The target is the UPF0235 protein IBJ06_07685 from Brevundimonas.

Target sequence (residues cited without a prefix): MRARLSVRLTPGAAQDQVEGWGTDPNGRPVLKVRVRARPIEGKANEALVRLVADTLGLPRSAVSLVHGDRGRIKRLQITGLREAEVHARLTAL

Starting antibody Fv (heavy chain H: and light chain L:, each numbered sequentially): VH: QITLKESGPTLVKPTQTLTLTCTFSGFSYSLYPSIDSWIRQPPGKALEWLASISSEDKKFYNPSLKSRLTVTKDTSKNQVVLTMTNMDPVDTATYYCARISFGDFGYWGQGTLVTVSS VL: DIQMTQSPSSLSTSVGDRVTITCRASQDIDSFLAWYQQKPGKAPKLLIYDADLLASGVASRFSGSGSGTDFTFTISSLQPEDVATYFCQQLGSTNRTFGQGTKLEIK

Backbone model:
């Protein structure tokens, strides 16, 4: 079971937080996420993966950054859940 | 499970404005994003995307048709409305609305055939 | 504007055969590609999204692969109910272009 999740990441924020849903510049759904980590190579991405895994109740190895790791729109692959279950857990926040 | 239904005129004369309404039913409003789209298909031909509107009210138009298209949304009525100006016989097609939502997949209406003839 | 080139335009094969249909995008669309099935007089039905993810309620004999510009749709063992036209759609830009379609028939 695999799912993909697009995330708009805001680094350097006051707290780590899943803010809710929005859309990317192409109108595709994205999860809005803030992390305290600064946008120094790799650190914000690591914080994002950790926050999403924790929020979904998954081990960190189940969440990885895929394609488009530059810029603020990130793509994550999630193993162990279908997209419907990922959506349900993120909506229950 | 949501359902979508297109409504509007099935016959339009050249130069007239077409207004189509997509009505959504069978769901609670979602707290997560979706994209509602209008797509058409001339008889026996490929699908052509026309316009989209996001849950954040961002609007996107097919560039070749942009001057003729307006898409709007009325969440209180669960409706998305397409307006297409200056209709021509080449615009004869089945018009579909569709919703792409997180979780499971896109939903399509059954389509409505719009014939443009003098 | 991103062009989608779908091939073949038609295909006739036997029940139980493996079916392969391809789409090529004129520009890199990452994995933002969907596959649809359309039967005559019916709306399209989503089969595959994000290039390789199976839509809910869709039979496991359908699959997709690829990223970037080259994408493949596969039916592992053709069934009689799979007679339809199949379309790809790119969602890598705001102009959500469709392929021309592949008409699939049974011999």

All structures and binding outcomes here are predictions, with no experimental measurements behind them.

## Trial 1: H:G103P

H:G103P replaces a CDR-H3 glycine that only grazes the target's helical residues Glu83 and His87. In the prediction, the substitution seems to leave affinity intact. The proline ring rests against Ala84, apparently too small an addition to matter alone. The starting sequence remains the working design.

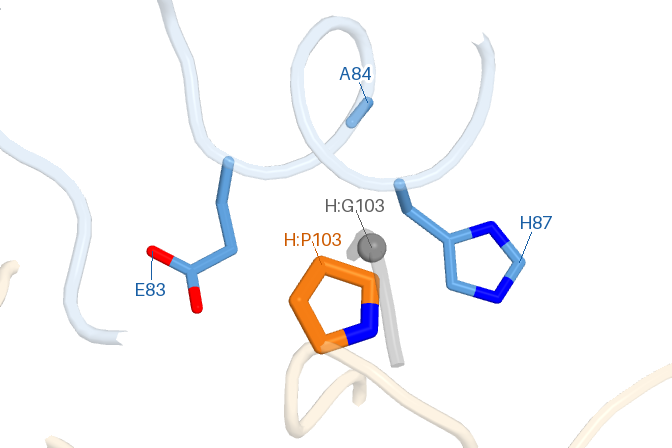
H:G103P near Glu83, Ala84 and His87, with the old side chain gray, the new one orange and target residues blue. Throughout, dashed lines are the polar contacts of just the one model drawn; the text counts only contacts that most of the models share.

## Trial 2: L:F32Y

L:F32Y adds a hydroxyl to a CDR-L1 ring lying against Arg28 and Arg75. Modelled against the target, the variant shows no change in affinity. Tyrosine keeps that packing and hydrogen-bonds to Arg75, a bond that may merely replace one with water. Phenylalanine stays.

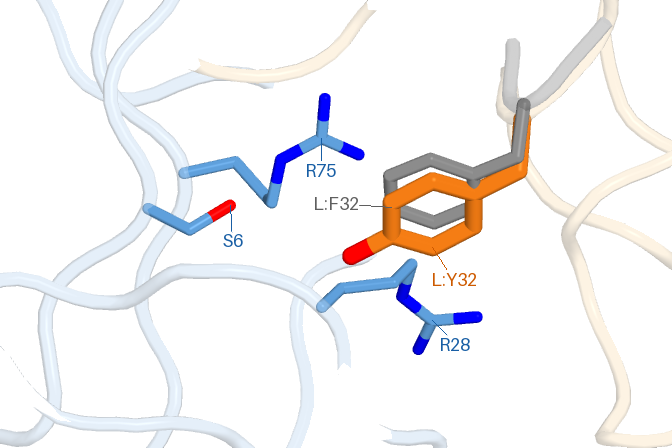
L:F32Y with target residues Ser6, Arg28 and Arg75.

## Trial 3: H:L31F/H:I35Y

H:L31F/H:I35Y enlarges two CDR-H1 residues: H:Leu31, which touches Thr91, and H:Ile35, which touches Gly27. Compared with the working design, the predicted outcome is a wash. H:Phe31 hardly reaches Thr91, H:Tyr35 still meets Gly27, and L:Asp30 gains a hydrogen bond to His67. The larger rings seem to find little extra surface to cover, and neither is kept.

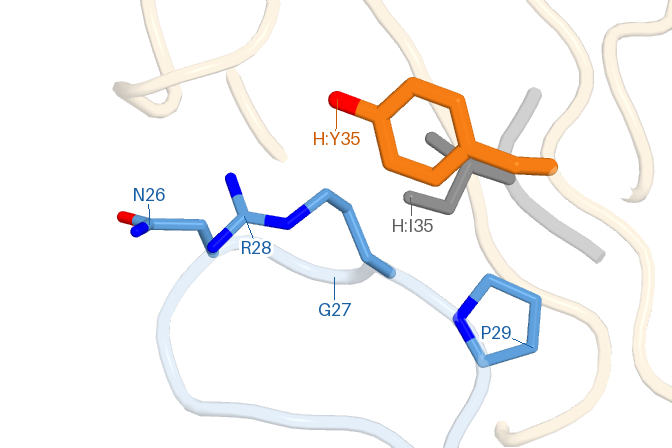
H:I35Y beside the target loop from Asn26 to Pro29.

## Trial 4: L:D50Q

L:D50Q neutralizes a CDR-L2 aspartate that forms salt bridges with Arg4 and Arg75, and also holds Arg4 through packing and a backbone hydrogen bond. Computed affinity appears to be preserved. Glutamine loses the salt bridges, retains the other Arg4 contacts and hydrogen-bonds to Arg75. Contacts also shift elsewhere, including a new H:Glu56 salt bridge to Lys32, so gains may offset losses. Aspartate stays.

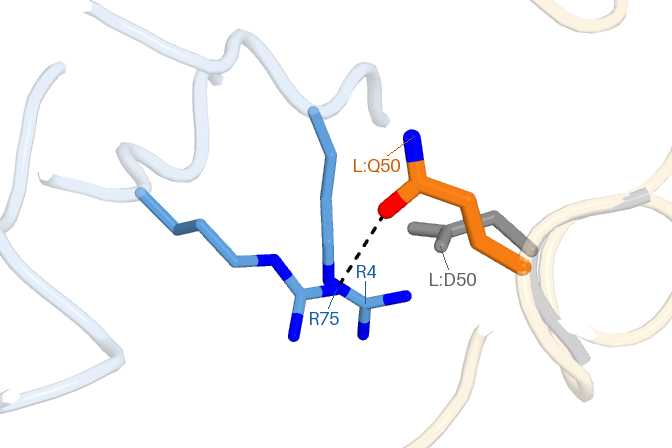
L:D50Q with the target's Arg4 and Arg75.

## Trial 5: L:D50W

L:D50W exchanges the same salt-bridging aspartate for a large aromatic residue. Assessed against the target, this variant gives no change in predicted affinity. Tryptophan lies against both arginines and preserves the backbone bond to Arg4. Aspartate, glutamine and tryptophan fare alike, suggesting that negative charge is optional here. The working design is unchanged.

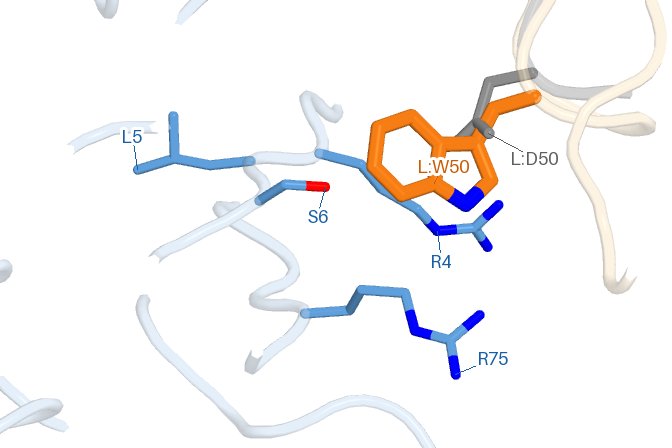
L:D50W among target residues Arg4, Leu5, Ser6 and Arg75.

## Trial 6: H:K58N

H:K58N shortens and neutralizes a CDR-H2 lysine that brushes Thr23 and Asp24. The modelled binding outcome is a tie with the working design. Asparagine makes only glancing contact with Thr23, so probably little is lost or gained. The substitution is set aside.

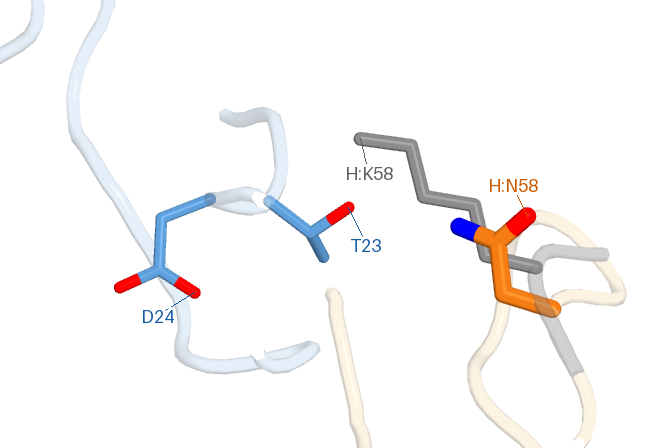
H:K58N near the target's Thr23 and Asp24.

## Trial 7: H:G103P/L:T94G

H:G103P/L:T94G revisits the glycine near Glu83 and His87 while removing a CDR-L3 side chain that rests on Asn26. The pair seems to enhance predicted affinity and is carried into the working design.

H:Pro103 now fits against Glu83, Ala84 and His87, and the L:Gly94 backbone hydrogen-bonds to Asn26. The backbone bond from L:Gly92 moves from Asn26 to Arg28, while H:Lys58 gains a bond to the Pro25 backbone. Glycine's flexibility may let the binder settle differently. Since proline alone made no clear difference, the gain could come from L:T94G or from the combination.

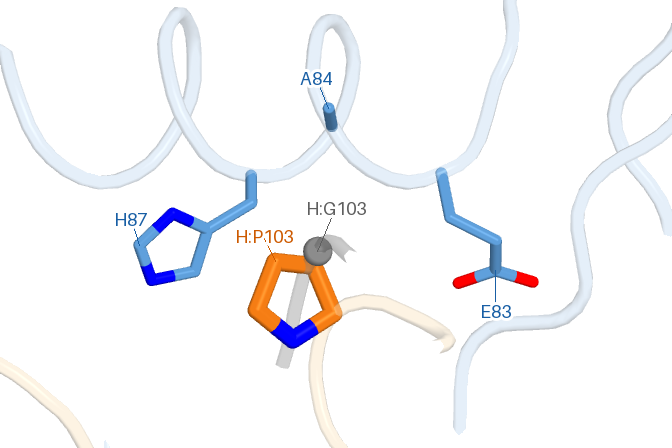
H:G103P beside target residues Glu83, Ala84 and His87.

## Trial 8: H:F60Q

H:F60Q puts a flexible, polar side chain in place of the CDR-H2 ring covering Asn26 and Gly27. Modelled against the target, the variant shows a loss in affinity. Glutamine scarcely meets Asn26 and leaves Gly27, while contacts rearrange around the helix. A flat ring probably suits this loop because Gly27, lacking a side chain, leaves its backbone open to close packing. H:Phe60 is retained.

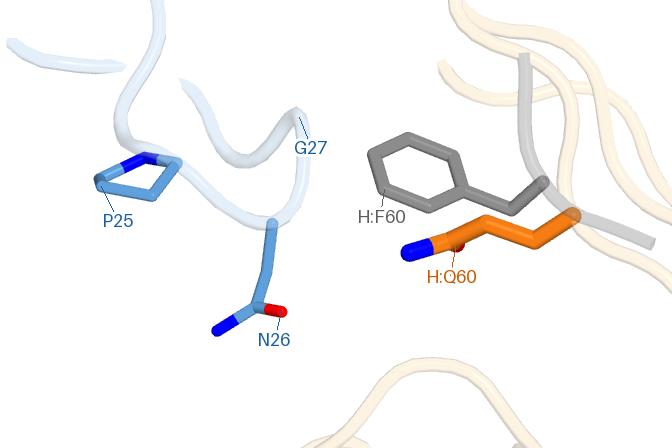
H:F60Q with target residues Pro25, Asn26 and Gly27.

## Trial 9: H:K58G

H:K58G removes the lysine side chain at a position that now hydrogen-bonds to the Pro25 backbone. Relative to the working design, the computed result is a wash. Glycine makes no lasting target contact, which suggests that the bond from the mobile lysine contributes little. The substitution is not adopted.

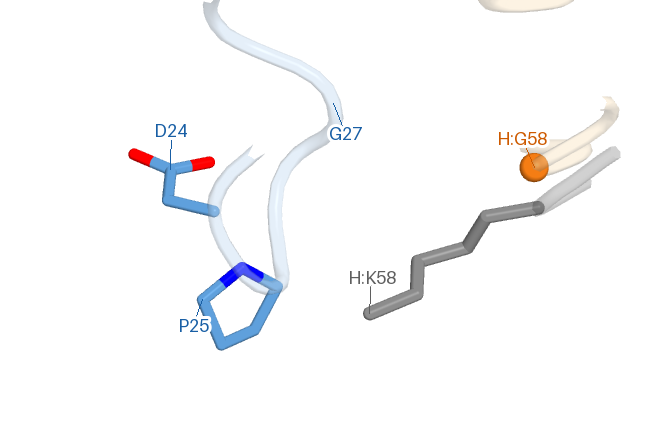
H:K58G near the target's Asp24, Pro25 and Gly27.

## Trial 10: H:E56K/H:F60Y

H:E56K/H:F60Y reverses the charge of a CDR-H2 glutamate that touches and hydrogen-bonds to Thr23, and adds a hydroxyl to the ring over Asn26 and Gly27. Together they seem to diminish predicted affinity, and both are dropped.

H:Lys56 only skims Thr23. H:Tyr60 stays against Asn26 and bonds to the Pro25 and Gly27 backbones, but H:Ile35 loses Gly27. Losing the Thr23 bond and placing positive charge near Lys32 are plausible costs, though neither substitution is tested alone.

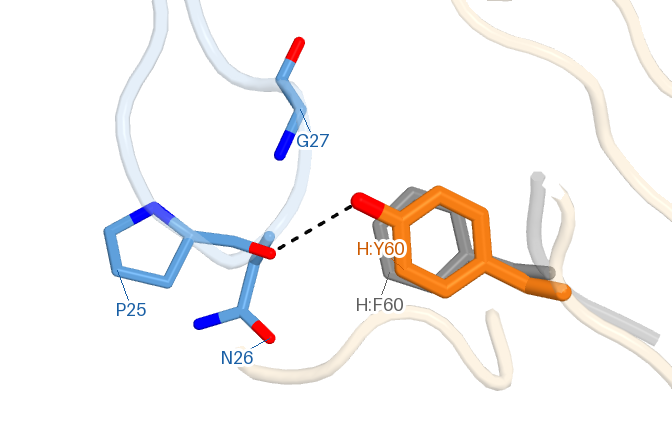
H:F60Y with target residues Pro25, Asn26 and Gly27.

## Trial 11: H:K58D

H:K58D swaps the lysine bonded to the Pro25 backbone for a short acidic residue. Against the target, this variant yields no change in computed affinity. Aspartate just brushes Thr23, while L:Asp28 and L:Asp30 gain salt bridges to Arg70 elsewhere. Charge at this heavy-chain position appears to matter little, and the working design stands.

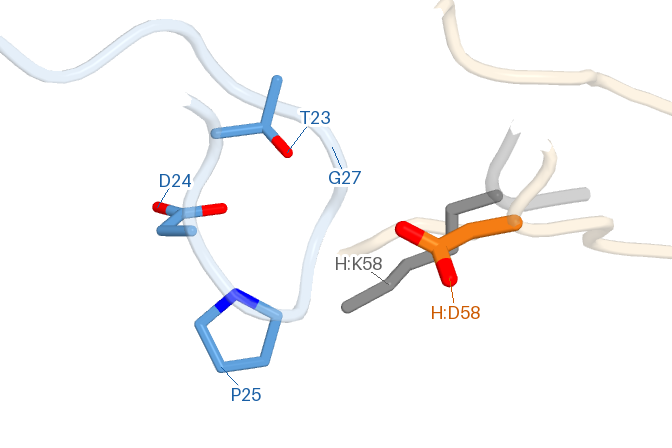
H:K58D near target residues Thr23, Asp24, Pro25 and Gly27.

## Trial 12: H:K58Q

H:K58Q replaces the same Pro25-bonded lysine with a neutral amide. The predicted binding outcome, compared with the working design, is a gain. Glutamine hydrogen-bonds to Thr23 and the Asp24 backbone. Reach and chemistry probably both count: asparagine and aspartate are shorter, glycine has no side chain, and lysine's charged tip can only donate hydrogen bonds. H:Gln58 joins the working design.

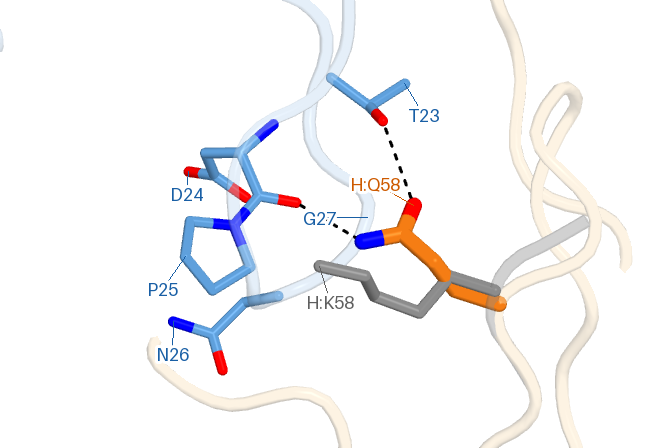
H:K58Q along the target segment from Thr23 to Gly27.

## Trial 13: H:D104I

H:D104I puts a hydrophobic residue in place of a CDR-H3 aspartate that touches Glu83 and bonds to the Ala84 backbone. It seems to leave modelled affinity intact. Isoleucine bonds to Glu83 through its own backbone, and several contacts shift elsewhere. Removing an acid beside Glu83 may compensate for the lost Ala84 bond. Aspartate is retained.

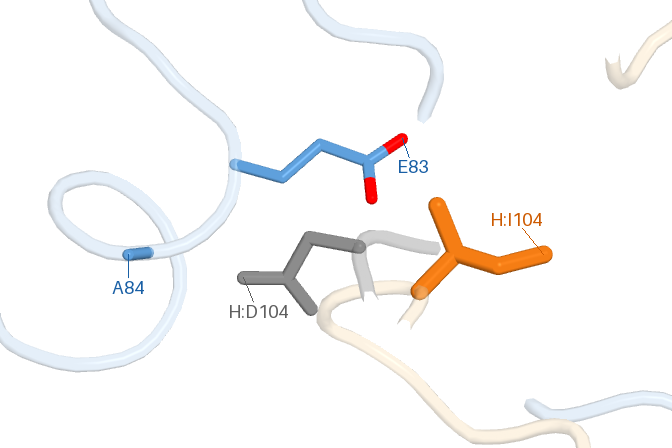
H:D104I with the target's Glu83 and Ala84.

## Trial 14: H:F102A

H:F102A removes a CDR-H3 ring that sits against Pro29 in the working design. Evaluated against the target, the variant shows no change in predicted affinity. Alanine only grazes His87, and L:Asp52 loses its salt bridge to Arg2. The contacts do not explain why these losses are tolerated. Phenylalanine stays.

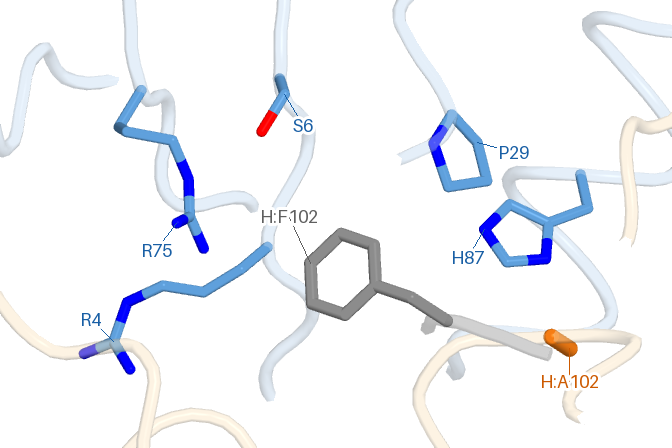
H:F102A with target residues Arg4, Ser6, Pro29, Arg75 and His87.

## Trial 15: L:L53F

L:L53F introduces a ring where a CDR-L2 leucine lies against Arg2 and Arg4. With the working design as the reference, the outcome is a large gain in predicted affinity, and the substitution is kept.

Phenylalanine spans Arg2, Ala3, Arg4 and Gln77. Its broad face probably covers these strands more fully than leucine does, and aromatic rings pair well with arginine side chains. Changes elsewhere may contribute: H:Glu56 gains a salt bridge to Lys32, H:Pro33 reaches Gly22, and the H:Leu31 backbone bonds to His87. Some contacts lapse, including the backbone bond from L:Asp50 to Arg4.

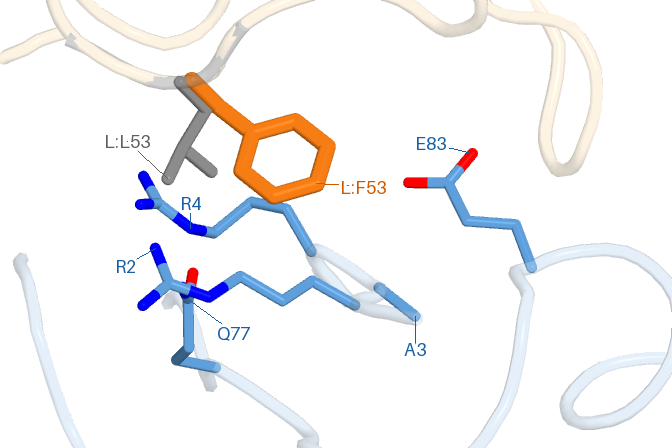
L:L53F, with the old binder laid onto the new pose, near target residues Arg2, Ala3, Arg4, Gln77 and Glu83.

## What the target wants

The best design carries H:K58Q/H:G103P/L:L53F/L:T94G. It is predicted to bind far better than the start, with a confidently modelled interface.

Final sequence: VH: QITLKESGPTLVKPTQTLTLTCTFSGFSYSLYPSIDSWIRQPPGKALEWLASISSEDQKFYNPSLKSRLTVTKDTSKNQVVLTMTNMDPVDTATYYCARISFPDFGYWGQGTLVTVSS VL: DIQMTQSPSSLSTSVGDRVTITCRASQDIDSFLAWYQQKPGKAPKLLIYDADFLASGVASRFSGSGSGTDFTFTISSLQPEDVATYFCQQLGSGNRTFGQGTKLEIK

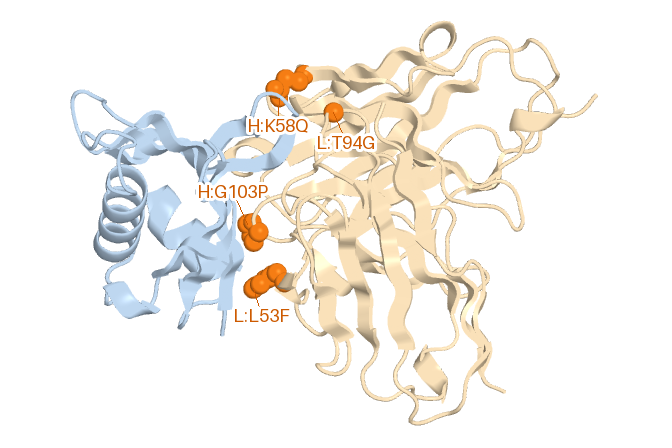
The final complex, with the target pale blue, the binder pale orange and side chains that differ from the start as orange spheres.

On the strands around Arg2, Arg4 and Gln77, the predictions strongly favor an aromatic face, supplied by L:Phe53. Nearby, L:Asp50 and L:Phe32 engage target arginines, but the alternatives tried there offer no advantage.

Along Thr23 to Arg28, they favor close packing and well-placed hydrogen bonds: a ring like H:Phe60 over Asn26 and Gly27, an amide with the reach of H:Gln58, and probably an acid like H:Glu56 facing Thr23 and Lys32. Flexible L:Gly94 at this loop is favored together with compact H:Pro103 against the helix. H:Phe102 also contacts the helix broadly in the final model, although alanine was tolerated there before L:L53F.

The predictions argue against trading the H:Phe60 ring for glutamine and against the H:E56K/H:F60Y pair. Extra bulk or another hydrogen bond is not enough in itself, so side chains are best chosen to match the shape of the target surface within their reach.